# Minibinder design review: Sphingomonas inositol monophosphatase

Target, inositol monophosphatase from Sphingomonas (possibly one domain of it): MSQLLHLVFGGRVKDPMGLDFVDPSNLDVVGIFPDYASAEKAWRGAAQRTVDDAEMKYVVVHLHRLMEPTL

Starting binder: MDEEVEKVLIILEILIVALKKAADELEEEIEEEEEEEEEEEEDSESDTTSKMIKQIRRLIKFLERIYRRVRGSGNAEEYYEIIKEMFDVV

The predicted pose of the binder on its target:
């Protein structure tokens, strides 16, 4: 149960309900984390730093879901 | 191009770009000596960051393959939900 990789990144989005980033080549990559708790903490910190910018959106990506199937 | 296909392609590109940036940043923090033969070193096994970089690079190649498959077939429906499930928008 080790190495459940999580990517935290964000950027300005056109639609707060979606993932339509305005500039996908200029994303704010916060980091990759070995567990959800670390990723959530990083996500929360980034969201707090941009709380007054409603168009900035940070997400947690569960990378392990693509890597977990053993093949 | 179908709007759903375009959305999937955009999401895949975003993931690929973000993963490449993350891997590049981790790789820059690791100062590895140049070696004539790059066999798997014990350092790479004792270095959790190096292992993460390898996993990220492998995932990037997988996502690039999916990107090409969606772009070539024009069919993204089966990938749309899988990709959305990867994201936890809190």
């Amino acid at each position: 149960m080790s190495q459940l990789l999580h990517l935290v990144f964000g950027g300005r989005v056109k639609d707060p309900m979606g993932l339509d980033f305005v500039d996908p080549s200029n994303l704010d990559v916060v980091g990759i984390f070995p567990d959800y708790a670390s990723a959530e903490k990083a996500w929360r910190g980034a969201a707090q730093r941009t709380v007054d910018d409603a168009e900035m959106k940070y997400v947690v990506v569960h990378l392990h879901r693509l890597m977990e199937p053993t093949l | 191009m179908d709007e759903e296909v375009e959305k999937v392609l955009i999401i895949l590109e975003i993931l690929i770009v973000a993963l490449k940036k993350a891997a590049d940043e981790l790789e820059e923090e690791i100062e590895e000596e140049e070696e004539e033969e790059e066999e798997e070193e014990e350092d790479s096994e004792s270095d959790t960051t190096s292992k993460m970089i390898k996993q990220i690079r492998r995932l990037i190649k997988f996502l690039e393959r999916i990107y090409r498959r969606v772009r070539g077939s024009g069919n993204a429906e089966e990938y749309y939900e899988i990709i959305k499930e990867m994201f936890d928008v809190v």

All structures and binding changes described here are computational predictions, not experimental observations.

## 1. Ile14Val, Met86Ser

The binder's Ile14, in helix 1, rests on the target's Phe9, Phe21 and Pro24. Its Met86, in helix 3, lies against target Val61 and Leu66 and shares a backbone hydrogen bond with His62. Carrying both swaps, the binder is predicted to interact more strongly than the starting design, and it becomes the running best.

Val14 keeps its partners and adds target Leu27, while Ser86 gives up Val61 but keeps the backbone bond. Smaller side chains may let the helices sit closer.

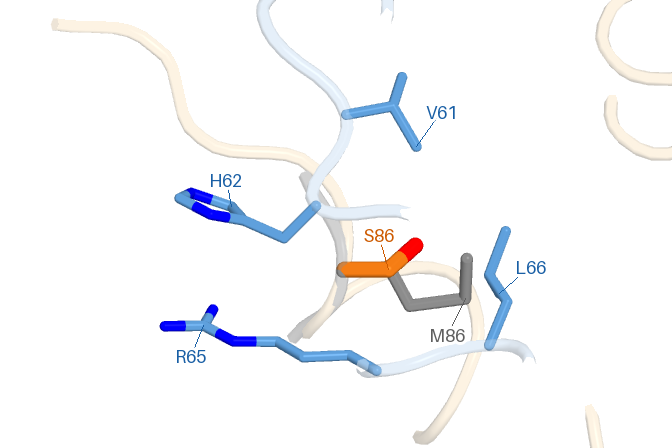
Met86Ser, with the old side chain gray, the new one orange, and target Val61, His62, Arg65 and Leu66 blue. Each close-up shows one of several predicted models, with close polar atoms joined by dashes; a bond that most other predictions lack is treated as absent in the text.

## 2. Ala18Val, Met52Arg, Ile82Phe

Binder Ala18 sits on target Leu7 and Phe9, Met52 in helix 2 meets Leu5, and Ile82 grazes Arg65 and Leu66. With these swaps, the modelled binder holds the target less firmly.

Val18 and Phe82 gain contacts, but Arg52 leaves target Leu5, and neighbouring helix 1 residues lose their partners. Extra bulk at 18 may displace the helix, or arginine may suit its nonpolar surroundings poorly.

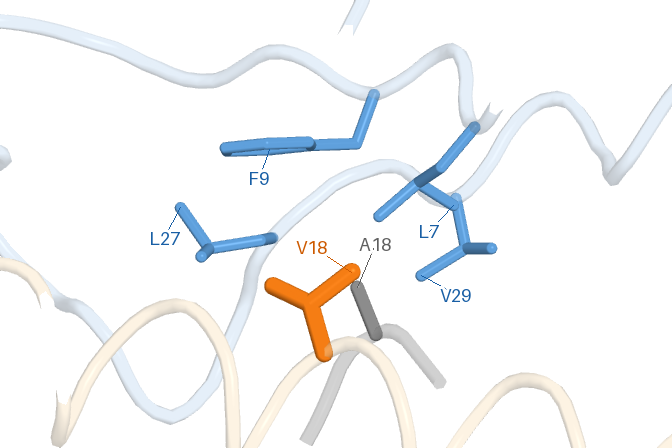
Ala18Val beside target Leu7, Phe9, Leu27 and Val29.

## 3. Gln55Asp, Leu59Val, Asp88Glu

Binder Gln55 touches target Met67, and Leu59 covers Leu63, Leu66 and Met67. In the binder's tail, Asp88 hydrogen-bonds to target His62 and the Val60 backbone. This variant's predicted affinity is about the same as that of the running best, which stays.

Asp55 adds target Leu5, Val59 keeps leucine's partners, and Glu88 retains the bonds while reaching Tyr36. The interface seems largely preserved.

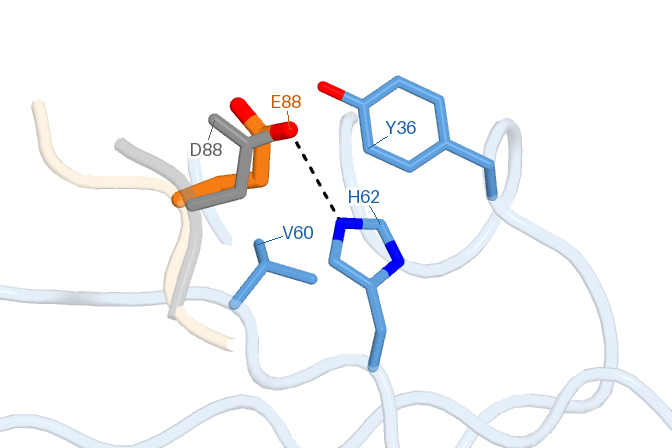
Asp88Glu with target Tyr36, Val60 and His62.

## 4. Gln55Glu, Leu59Val, Phe62Lys

Binder Gln55 and Leu59 again start against target Met67, and Phe62 only brushes Leu66. Here the call is that predicted binding is up, and all three swaps carry forward.

Lys62 hydrogen-bonds to the backbone of target Leu66, Met67 and Glu68 and lies along Met67 and Leu71. Lysine's amine suits the exposed carbonyls where a helix ends, making it the likeliest contributor. However, Glu55 also shifts to target Leu5, and Val59 releases Leu63.

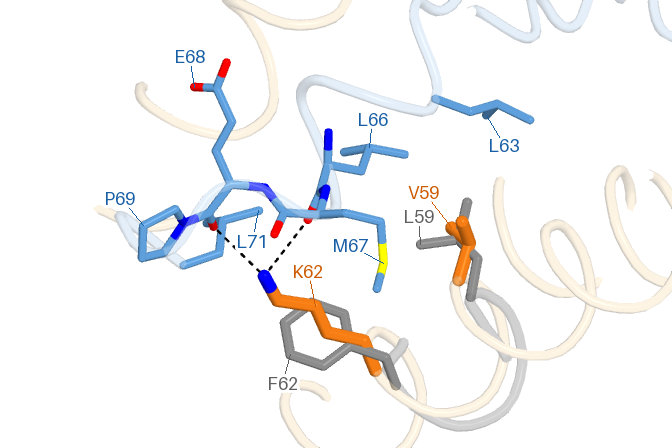
Phe62Lys and Leu59Val near target Leu63, Leu66, Met67, Glu68 and Leu71.

## 5. Glu13Asp, Ser86His, Asp88Glu, Val89Pro

Binder Glu13 touches target Pro24, Ser86 and Asp88 bond to the Val60–His62 strand, and Val89 contacts Leu19, Lys57 and Val59. Carrying these swaps, the binder forms a weaker computed interaction than the running best.

His86 adds a bond to the target's Arg65 backbone, but Glu88 loses the Tyr36 bond, and Asp13 and Pro89 hardly reach the target. Lost packing may outweigh the gain.

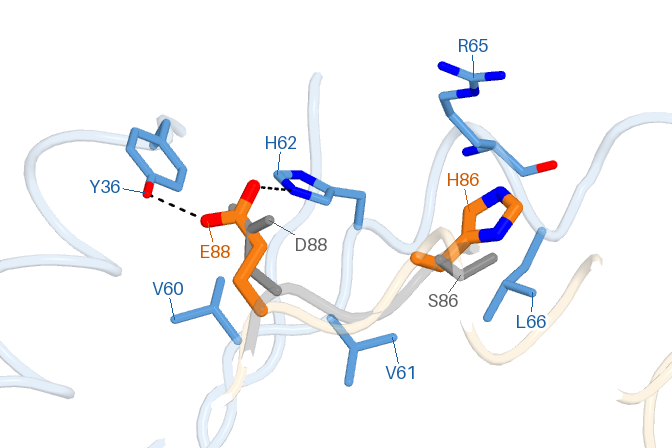
Ser86His and Asp88Glu along target Tyr36, Val60, His62, Arg65 and Leu66.

## 6. Val17Met, Ala22Leu, Ile66Leu, Tyr79Phe

Binder Val17 meets target Leu27, Ala22 meets Ile32, and Ile66 and, faintly, Tyr79 meet Leu71. With these swaps, the binder is predicted to hold the target far less firmly.

Met17, Leu66 and Phe79 make no lasting contact. Leu22 still touches target Ile32, but its bulk may wedge the surfaces apart.

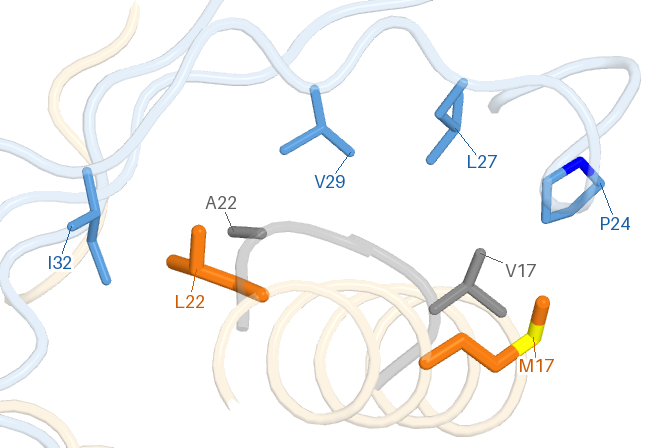
Ala22Leu and Val17Met facing target Pro24, Leu27, Val29 and Ile32.

## 7. Ile11Gln, Val59Ile, Tyr80Gln

Binder Ile11 leans on target Phe21, Val59 on Leu66 and Met67, and Tyr80 skims Leu19 and Asp20. The variant's expected affinity is lower than that of the running best.

Neither glutamine holds a contact, and Ile59 trades target Leu66 for Leu63. Removing a hydrophobic partner from the Phe21 ring is one plausible cost.

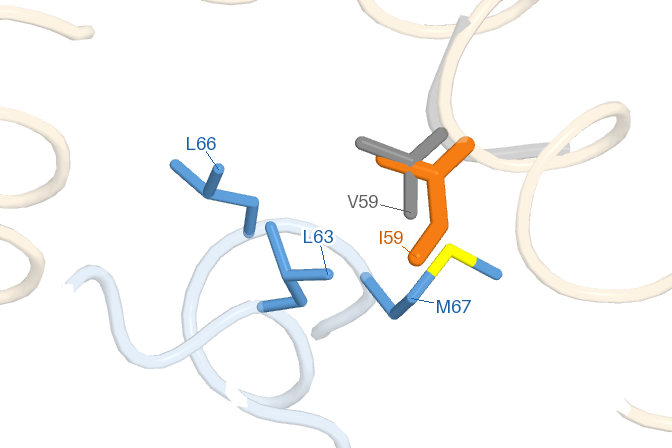
Val59Ile against target Leu63, Leu66 and Met67.

## 8. Lys21Gln, Met52Ile, Ile82Val

Binder Lys21 lies on target Val29, Met52 spans Leu5 and Ile32, and Ile82 touches Leu71. The computed call for this trio is that binding is down.

The only contact lost is between binder position 52 and target Ile32. Branched isoleucine may lack the reach of flexible methionine.

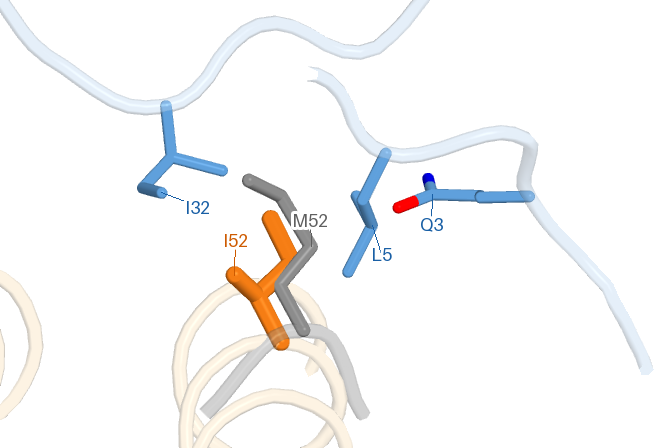
Met52Ile near target Gln3, Leu5 and Ile32.

## 9. Glu38Gly, Ser86Met

Binder Glu38 sits in a loop with no steady target contact, while Ser86 touches target Leu66 and bonds to His62. Carrying this pair, the binder makes a weaker predicted interaction than the running best.

Met86 adds packing on target Val61 and Leu63, yet binder Ile11 loses Phe21 and Lys62 loses its packing on Met67. Methionine may shift the binder's seating, though a looser Gly38 loop could also contribute.

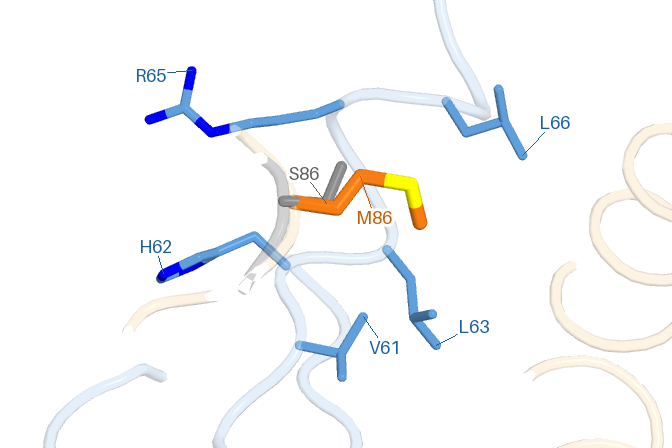
Ser86Met among target Val61, His62, Leu63, Arg65 and Leu66.

## 10. Ile82Lys, Glu85Arg, Val90Gln

Binder Ile82 contacts target Leu71, Glu85 makes a backbone hydrogen bond to Arg65, and Val90 rests on Trp43. With these swaps, the modelled binder holds the target more firmly and becomes the running best.

Lys82 keeps target Leu71, lies along Thr70 and bonds to its backbone, apparently using both its hydrocarbon stem and its amine. Arg85 and Gln90 keep the earlier contacts. Reducing the binder's heavy negative charge may also help.

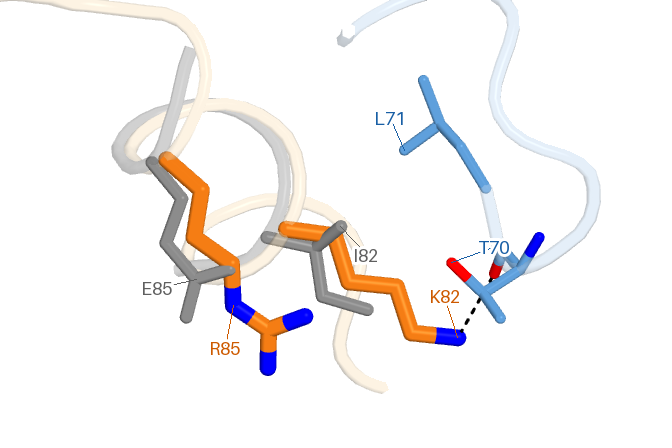
Ile82Lys and Glu85Arg, shown with target Thr70 and Leu71.

## 11. Glu25Met, Ser86Met, Asp88Glu

Binder Glu25 has no regular partner, Ser86 bonds to target His62, and Asp88 bonds to Tyr36 and Val60. Predicted affinity for this variant falls below that of the running best.

Met25 just reaches target Val29, and Glu88 exchanges the Tyr36 bond for one to His62. Met86 again gains packing while binder Ile11 loses Phe21, strengthening the suspicion that bulk at 86 disturbs the fit.

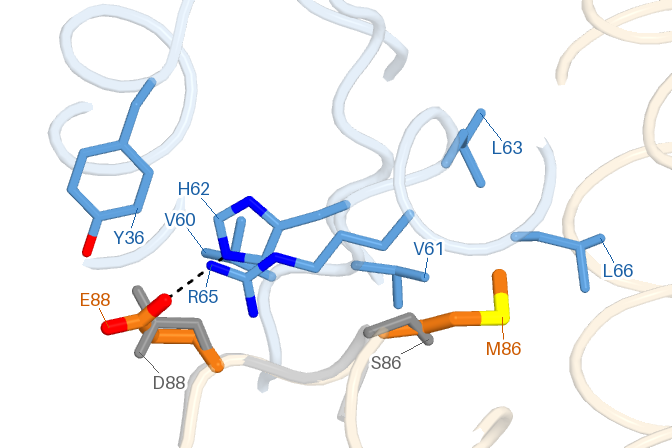
Ser86Met and Asp88Glu beside target Tyr36, Val60, Val61, His62, Leu63 and Leu66.

## 12. Val59Ala, Lys62His, Leu63Ile, Tyr80Asn

Binder Val59, Lys62 and Leu63 gather around target Leu66, with Lys62 bonding to the backbone from there to Glu68. Tyr80 skims target Leu19 and Asp20. The model's call is that binding is down.

His62 keeps only the Leu66 bond and Met67 contact, Ala59 and Ile63 scarcely touch, and Asn80 is out of contact. Lys82 moves onto the target's Leu66 and Glu68 backbone, evidently without making up the loss.

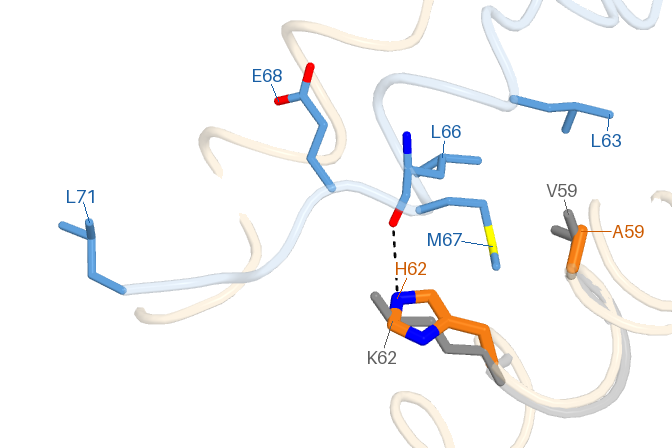
Lys62His and Val59Ala by target Leu63, Leu66, Met67, Glu68 and Leu71.

## 13. Glu13Met, Leu19Glu, Ala22Gly

Binder Glu13 touches target Pro24, Leu19 nestles against Leu7 and Leu63, and Ala22 meets Ile32. Carrying these swaps, the binder is predicted to interact far more weakly than the running best.

No reliable bound arrangement emerges, so contacts cannot explain the result. Chemically, Glu19 is the main suspect, since burying a charge between leucines is costly.

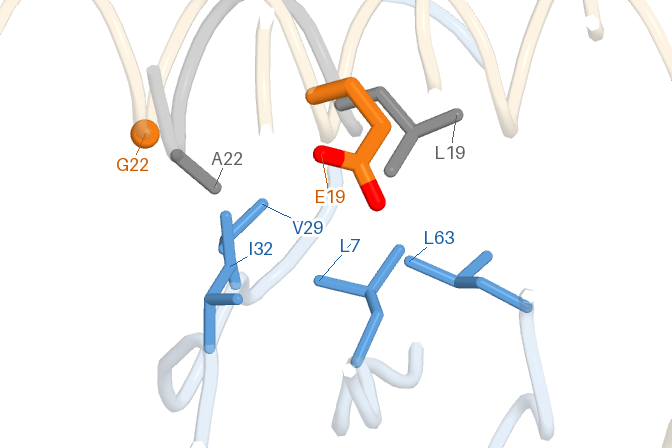
Leu19Glu and Ala22Gly with target Leu7, Val29, Ile32 and Leu63.

## 14. Ala22Leu, Val59Gly, Gln90Glu

Binder Ala22 contacts target Ile32, Val59 contacts Leu66 and Met67, and Gln90 contacts Trp43. With these swaps, the binder's computed hold is far looser.

Leu22 adds target Val29, but binder Ile11, Glu13 and Val17 lose their partners, as though helix 1 were levered away. Gly59 also strips out packing, and Glu90 leaves target Trp43.

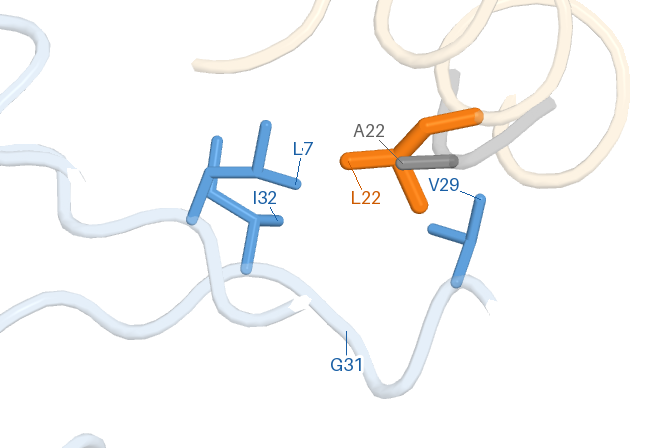
Ala22Leu opposite target Leu7, Val29, Gly31 and Ile32.

## 15. Val17Ile, Ala22Gly, Glu25Met, Asp88Glu

Binder Val17 touches target Leu27, Ala22 touches Ile32, Glu25 has no steady partner, and Asp88 bonds to Tyr36 and Val60. The variant's predicted affinity exceeds that of the running best, so all four swaps are kept.

Ile17 adds target Pro24, and Glu88 bonds to both Tyr36 and His62. Gly22 and Met25 only graze the strand around target Val29, perhaps letting helix 1 settle closer. Glu88, Gly22 and Met25 each appeared in weaker-ranked variants, so the combination probably matters.

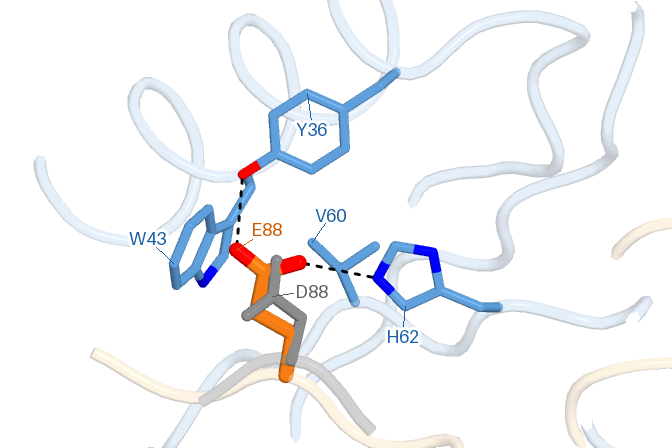
Asp88Glu amid target Tyr36, Trp43, Val60 and His62.

## 16. Val8Ile, Ile11Leu, Ser86Met

Binder Val8 makes no regular contact, Ile11 meets target Phe21, and Ser86 meets His62 and Leu66. Here predicted binding is sharply down.

Ile8 stays out of contact and Leu11 keeps target Phe21. Met86 packs more widely, but binder Leu15 and Val59 lose Leu66, and Lys62 loses its Glu68 bond. Crowding at 86 again fits, though it may not explain the size of the drop.

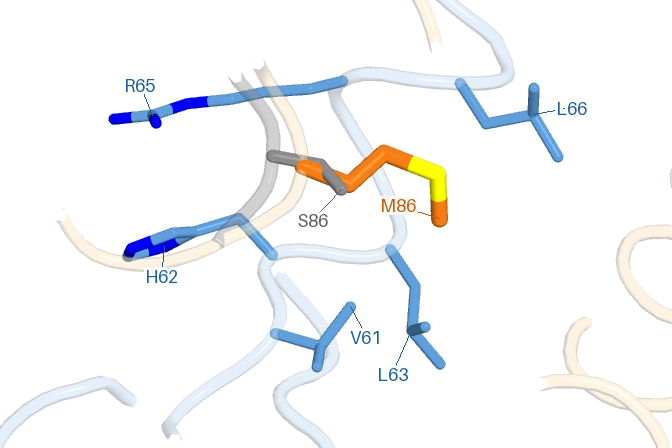
Ser86Met next to target Val61, His62, Leu63, Arg65 and Leu66.

## What this target wants from a binder

The overall best is variant 15, which accumulates the swaps of variants 1, 4, 10 and 15. It has a confidently modelled interface and is predicted to bind far better than the start.

Final binder: MDEEVEKVLIILEVLIIALKKGADMLEEEIEEEEEEEEEEEEDSESDTTSKMIKEIRRVIKKLERIYRRVRGSGNAEEYYEKIKRSFEVQ

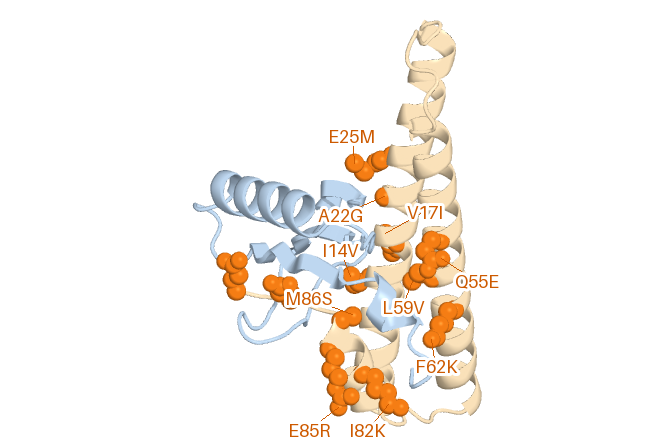
The final complex, with the target pale blue, the binder pale orange, and side chains that differ from the start as orange spheres.

Because swaps came in groups, single-position preferences are inferences. The predictions favor a compact hydrophobic face on helix 1: binder Ile11, Val14, Leu15, Ile17, Ala18 and Leu19 over the target's Leu7, Phe9, Phe21, Pro24, Leu27, Val61 and Leu63. On helix 2, they favor flexible Met52 at target Leu5 and medium-sized Val59 at Leu66 and Met67.

Lysines at binder positions 62 and 82 suit the target's exposed backbone from Leu66 to Thr70. Small Ser86 and acidic residue 88 pair backbones with the target's Val60–His62 strand, while Phe87, never varied, covers target Phe9, Leu19, Val59 and Val61. Binder Val89 and Gln90 extend the contact to target Lys57 and Trp43.

The predictions argue against bulk at binder positions 22 and 86, charge at 19, and anything smaller than valine at 59. Extra contacts at one position often come with losses elsewhere, so judge each swap by the whole interface.